# Minibinder edits at the surface of an actinomycete metallopeptidase

The target is a metallopeptidase from Actinomycetes.

Target sequence: MSFSGFEQFIGLVANRYGKPGTPHSEEQHSDYEAGTVLLGSETWHIRTARVTPTKPGAFVAFWMRNEQGEICPFDSSEACAGLLIFVQDESNFGVFRFTREQLEQQGITRSTKRPGKRGFRVYPSWSGNLNAQAKKTQAIQTPSFELLQ

Starting binder: MSPEERRRRNHLKNEILYVYYNSDPKADGRDLSGHQRLMAHANSLDTEAGLRRYLREVRRQARRRAAAEAAASSSSSQ

Computed backbone of the complex, before any changes:
Amino acid sequence: MSFSGFEQFIGLVANRYGKPGTPHSEEQHSDYEAGTVLLGSETWHIRTARVTPTKPGAFVAFWMRNEQGEICPFDSSEACAGLLIFVQDESNFGVFRFTREQLEQQGITRSTKRPGKRGFRVYPSWSGNLNAQAKKTQAIQTPSFELLQ
Amino acid sequence: MSPEERRRRNHLKNEILYVYYNSDPKADGRDLSGHQRLMAHANSLDTEAGLRRYLREVRRQARRRAAAEAAASSSSSQ
């Protein structure tokens, strides 16, 4: 199983997390390099987003299965420490780091207040020509984003 | 269901999500009803063939939306 986004991330952040754990594939791995990994003392979900050619930003699928086997949003209690999303676009590379609390606050994970999502768009700092909704989303996401290359 | 079939079905559902989020301007908004209807329908399909047919329909809707956006953009940017 390949985790090329995670490998690039670790190469760029070097010793920030000490010796990183080995990623373990999640069921939806093949399209978004989906997995979990121990970084420091905490386990994180990881994804590599897919850049959308006709629309600014990138898309990432982030879902689990319910007891009926249906694709559903992650429950907030299942989000580990949070989610790292890697984005490569031409020469640009960056990471979104969403804590469990941020995923819930942004309506990505399911809670009593929010139904949650099965995928969502991310807007790196280099994304331009955003419509009004995308600008609002980017502003919410910017504190979680780090340009690495 | 075999692991390979499960992976192919997962891929088809991921593609349905991707096409929706790449083509529908409402997909970025706070109203999740479109997303929820899309995934309720995809989850109700019991066969790989059913999912492939639905992906084709979602792609057709995306092409219609792209054409409509191009037409609207041309008339307003004159």

All structures are computed, and every verdict on binding is a prediction from the modeled interface rather than a measurement.

## Helix contacts around target Phe59 and Ile71

Trial 1 makes the edit Y18F in the binder's first helix, where Tyr18 packs against target Arg50, Thr52 and Phe59. The variant performs on a par with the starting design, which remains the reference. Phe18 keeps the same partners, suggesting that the ring matters more than the hydroxyl here.

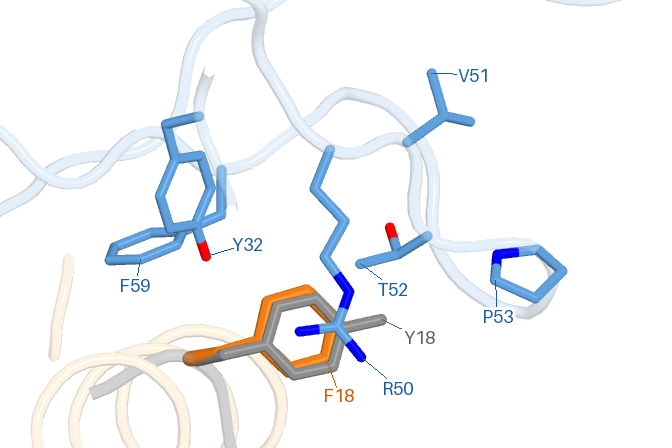
Y18F near target Arg50, Thr52 and Phe59, with the old side chain gray, the new one orange and target residues blue. Dashes in these pictures mark polar contacts in a single prediction; the text counts only contacts that most of the models share.

Trial 2 combines R6M, P25A and M39K. Binder Arg6 forms a salt bridge with target Glu27, loop residue Pro25 has no stable contact, and Met39 in the second helix rests on target Ile71 and Arg118. The variant severely underperforms in silico. No reliable binding arrangement emerges. Losing the salt bridge or placing lysine near Arg118 could be responsible, but the edits cannot be separated.

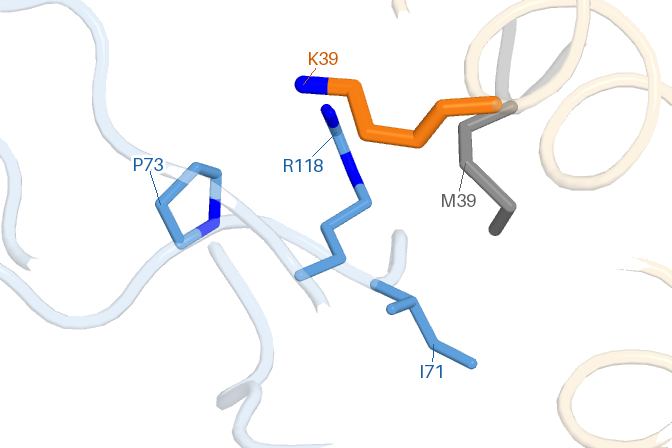
M39K near target Ile71 and Arg118, with the variant laid onto the earlier design's pose.

Trial 3 tests K13V. Binder Lys13 packs against target Ile71 and lies close to the similarly charged Arg65. The edit is expected to enhance affinity, and the variant becomes the reference. Val13 keeps the Ile71 contact, while binder Asn14 gains packing on target Trp63 and binder Asp28 reaches target Thr137. Relief of charge repulsion is the likely benefit.

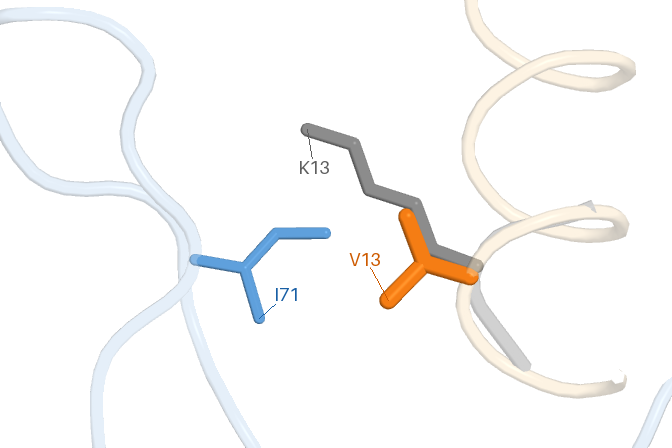
K13V beside target Ile71.

In trial 4, L17A replaces a binder leucine that lies against target Phe59 and Arg118. Predicted affinity falls sharply. Ala17 touches only Phe59, and binder Tyr21 loses its packing and backbone hydrogen bond at target Gly119. A methyl group probably fills this space too poorly to keep the neighboring residues seated.

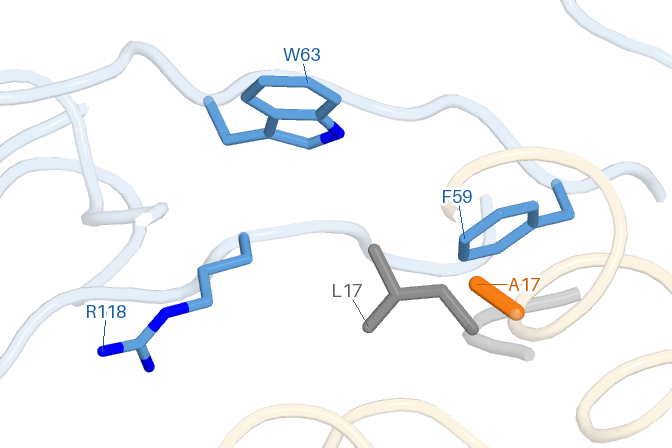
L17A among target Phe59, Trp63 and Arg118.

Trial 5 introduces M39D where the binder's methionine spans target Ile71 and Arg118. This variant underperforms the reference by a wide margin in silico. Asp39 forms a salt bridge with Arg118 but no longer reaches Ile71, and binder His35 loses its hydrogen bond to the Arg118 backbone. The new charge pair apparently cannot replace the nonpolar packing.

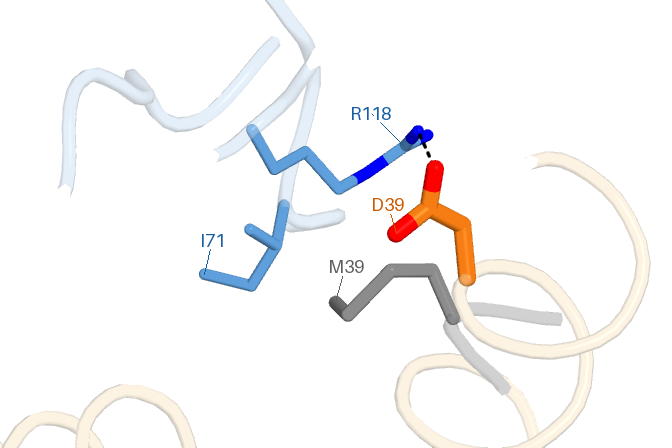
M39D near target Ile71 and Arg118.

Trial 6 brings together N22E, H35E and M39I. Binder Asn22 contacts target Thr52, His35 packs on target Lys117 and Arg118 and hydrogen-bonds to the latter, and Met39 touches Ile71 and Arg118. Predicted affinity is essentially unchanged, so the reference stands. Glu22 trades Thr52 for a backbone hydrogen bond with target Lys55, Glu35 adds a salt bridge to Arg118, and Ile39 retains both of methionine's partners. The set may be tolerated because most packing survives, although gains and losses could also cancel.

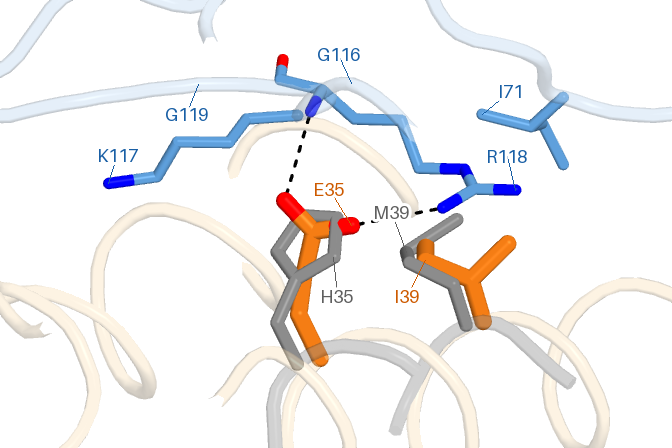
H35E and M39I near target Ile71, Lys117 and Arg118.

Trial 7, V13A, shortens the binder valine that contacts target Ile71. The two designs are about level in silico, and Val13 is retained. Ala13 only grazes Ile71, which supports the inference that K13V helps mainly by removing lysine rather than through valine's packing.

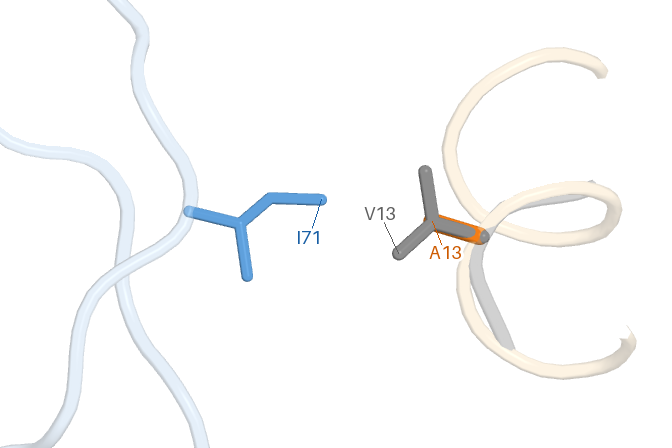
V13A beside target Ile71.

## Polar contacts and the middle of the first helix

Trial 8 applies N10Q, M39W and N43I. Binder Asn10 hydrogen-bonds to target Glu27 and Arg65 and packs on Trp63. Met39 lies on target Ile71 and Arg118, while Asn43 contacts Glu70 and bonds to the Ile71 backbone. The combination is expected to reduce affinity greatly. Gln10 merely brushes target Glu27 and Asp31, and neither Trp39 nor Ile43 holds a lasting contact. With all three positions disengaged, no single edit can be blamed.

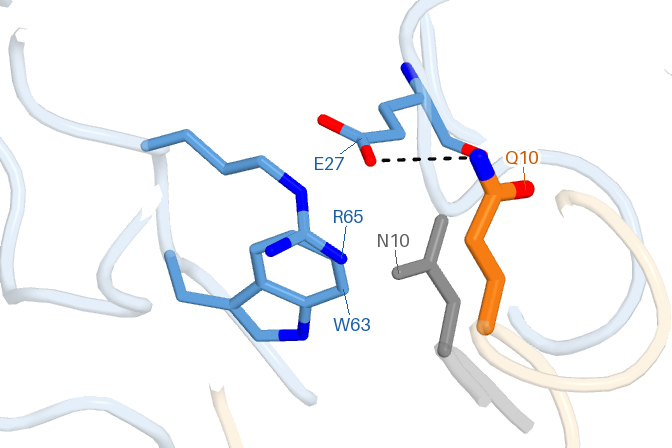
N10Q near target Glu27, Trp63 and Arg65.

The edits in trial 9 are E15Y, L17M and Y21K. Binder Glu15 pairs with target Arg50, and Leu17 packs on Phe59 and Arg118. Tyr21 lies against target Phe59, Gly119 and Arg121, with a hydrogen bond to the Gly119 backbone. The variant badly underperforms in silico. Its placement on the target is too uncertain to assign contacts. Plausible causes include the lost salt bridge and the exchange of an aromatic ring for a positive charge near Arg121.

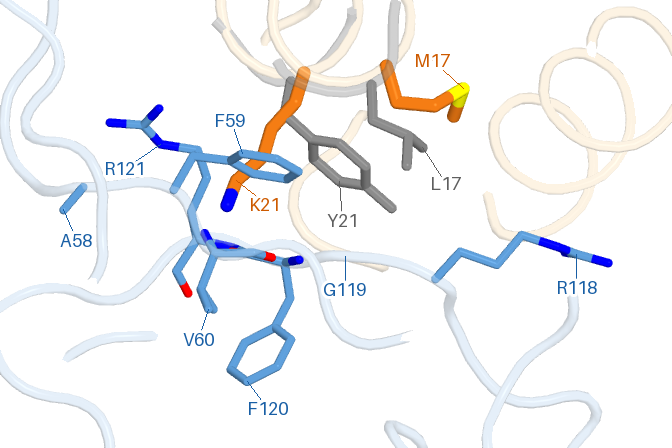
Y21K and L17M near target Phe59, Arg118, Gly119 and Arg121, with the variant laid onto the earlier design's pose.

Trial 10 combines L17V, N22S and D28S. Binder Leu17 touches target Phe59 and Arg118, Asn22 touches Thr52, and loop residue Asp28 hydrogen-bonds to target Tyr123 and Thr137. A large drop in affinity is predicted. Val17 keeps leucine's partners and Ser22 makes a backbone hydrogen bond with target Lys55, but Ser28 has no persistent contact. The binder also shifts, and its Asn10 loses the bond to target Arg65. A loosened loop or altered fit at position 17 could explain the decline.

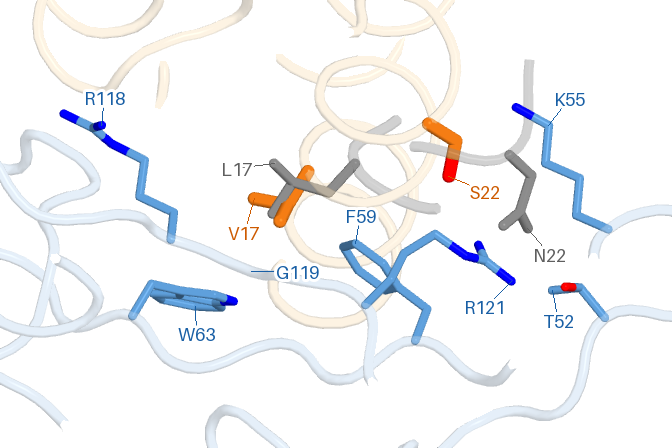
L17V and N22S near target Thr52, Lys55, Phe59 and Arg118.

Trial 11 places L17W at the same binder position against target Phe59 and Arg118. In silico, it underperforms heavily. Trp17 touches both residues, yet binder Tyr21 loses its hold on target Gly119, as it does with alanine, and binder Leu32 leaves target Pro115. Failure with both smaller and larger side chains suggests that position 17 needs a close match in size and shape.

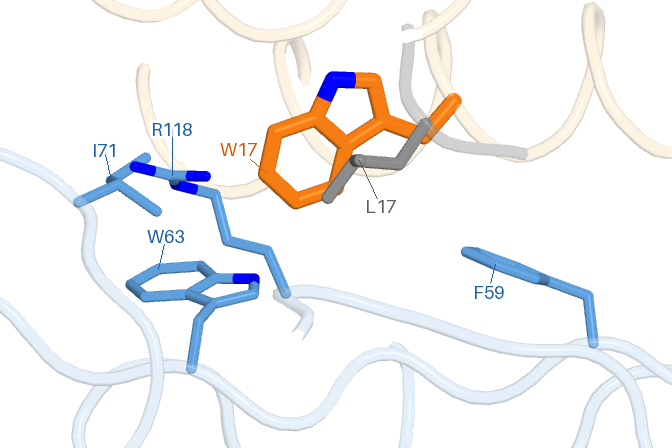
L17W among target Phe59, Trp63, Ile71 and Arg118.

Trial 12 makes H11S, N14Y and Y21I. Binder His11 and Asn14 both hydrogen-bond to target Asp31, and Asn14 also bonds to Trp63 and packs on Tyr32. Tyr21 contacts target Phe59, Gly119 and Arg121. These edits are expected to reduce affinity substantially. The modeled binder finds no dependable position. Disrupted bonds to Asp31, crowding at position 14 and removal of the Tyr21 ring are all possible causes.

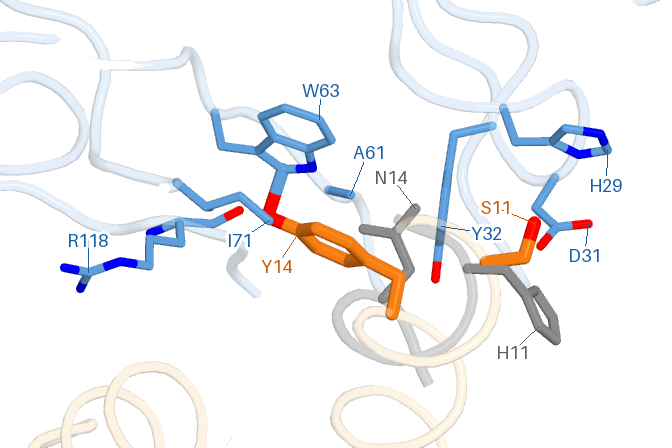
N14Y and H11S near target Asp31, Tyr32 and Trp63.

## The binder loop and its flanking helices

Trial 13 introduces N22D, S23T and L32I. Binder Asn22 packs on target Thr52, Ser23 has no regular partner, and Leu32 rests on target Pro115 and Lys117. The variant outperforms the reference in silico and replaces it. Asp22 packs along target Thr52, Pro53 and Thr54, and hydrogen-bonds to Thr54 and to the backbone of Thr54 and Lys55. Thr23 lightly touches this loop, while Ile32 keeps leucine's partners. Binder Tyr18 also gains a bond to the backbone of target Val51, although Leu17 loses Arg118 and Asp28 loses Thr137. A short carboxylate suits backbone NH and threonine hydroxyl groups, making Asp22 a plausible contributor, but its effect is not isolated.

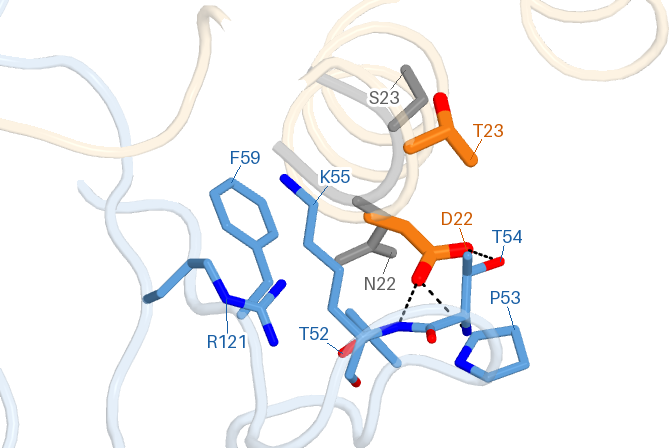
N22D and S23T beside target Thr52, Pro53, Thr54 and Lys55.

Trial 14 tests R7H, D24N and G29P. Binder Arg7 and Gly29 only skim target Glu27 and Gln133, respectively, while Asp24 has a backbone hydrogen bond with target Lys55. Predicted affinity drops steeply. His7 and Asn24 lack stable contacts, Pro29 grazes target Lys117, and binder Asp28 loses its salt bridge to Lys55. Proline may restrict the loop's shape, or removing an acid may weaken attraction to this basic patch.

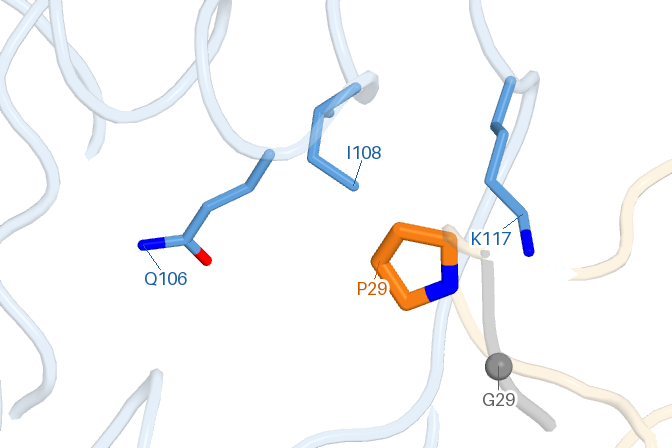
G29P near target Gln106, Ile108 and Lys117, with the old binder laid onto the new pose.

Trial 15 combines R7W, N10D and M39K. Binder Arg7 is marginally in contact with target Glu27. Asn10 hydrogen-bonds to the backbone of target Gln28 and to Arg65 and packs on Trp63, while Met39 spans Ile71 and Arg118. The result strongly underperforms in silico. Trp7 reaches target His29 and Asp10 forms a salt bridge with Arg65, but Asp10 loses Gln28, Lys39 loses Ile71, and binder Ile32 leaves target Pro115 and Lys117. The loss at Ile71 echoes M39D, though the other edits may share responsibility.

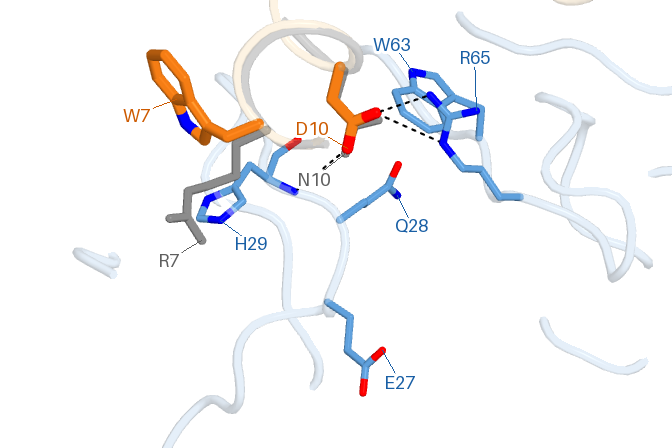
N10D and R7W near target Gln28, His29, Trp63 and Arg65.

Trial 16 applies L17H, D24N and G29R. Binder Leu17 packs on target Phe59, Asp24 makes its backbone bond with Lys55, and Gly29 just reaches Gln133. The variant is expected to reduce affinity considerably. His17 and Asn24 preserve their contacts and Arg29 finds no steady partner, but binder Tyr21 loses packing on target Lys117, Gly119 and Arg121. This resembles the disturbance from the single edits at position 17, although the loop edits may contribute.

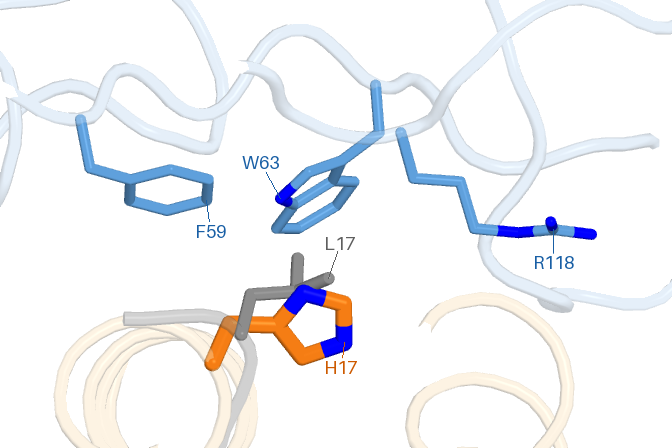
L17H among target Phe59, Trp63 and Arg118.

## What the predictions favor at this surface

The best design comes from trial 13 and carries K13V, N22D, S23T and L32I. It far outperforms the starting binder in silico, and its interface is modeled with confidence.

Final binder: MSPEERRRRNHLVNEILYVYYDTDPKADGRDISGHQRLMAHANSLDTEAGLRRYLREVRRQARRRAAAEAAASSSSSQ

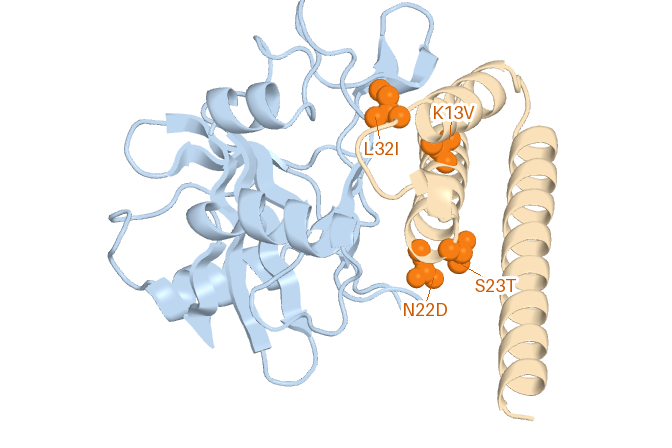
The whole final complex, with the target pale blue, the binder pale orange and side chains that differ from the start as orange spheres.

The predictions favor binder Leu17, Tyr18 and Tyr21 clustered around target Phe59. Position 17 appears to need leucine's size and shape, and position 18 accepts phenylalanine in the starting design. Tyr21 is best kept, although it is replaced only alongside other edits. Near target Ile71, the binder does well with a small uncharged residue at 13 and a medium nonpolar one at 39, either methionine or, within a combination, isoleucine.

Around this center, the favored binder keeps polar Asn10, His11 and Asn14 facing target Gln28, Asp31, Trp63 and Arg65, with Glu15 paired to Arg50. Its Asp22, Asp24 and Asp28 engage the target loop from Thr52 to Lys55. Binder Ile32 and His35 cover target Pro115, Lys117 and Arg118, and Asn43 bonds to the Ile71 backbone. Support for these positions comes from modeled contacts and combined edits, so individual requirements are less certain.

The predictions argue against lysine at binder position 13, charge at 39, much smaller or larger residues at 17, and edits that loosen Tyr21 from the target. A new salt bridge is no assurance of higher predicted affinity, particularly when it costs nonpolar packing.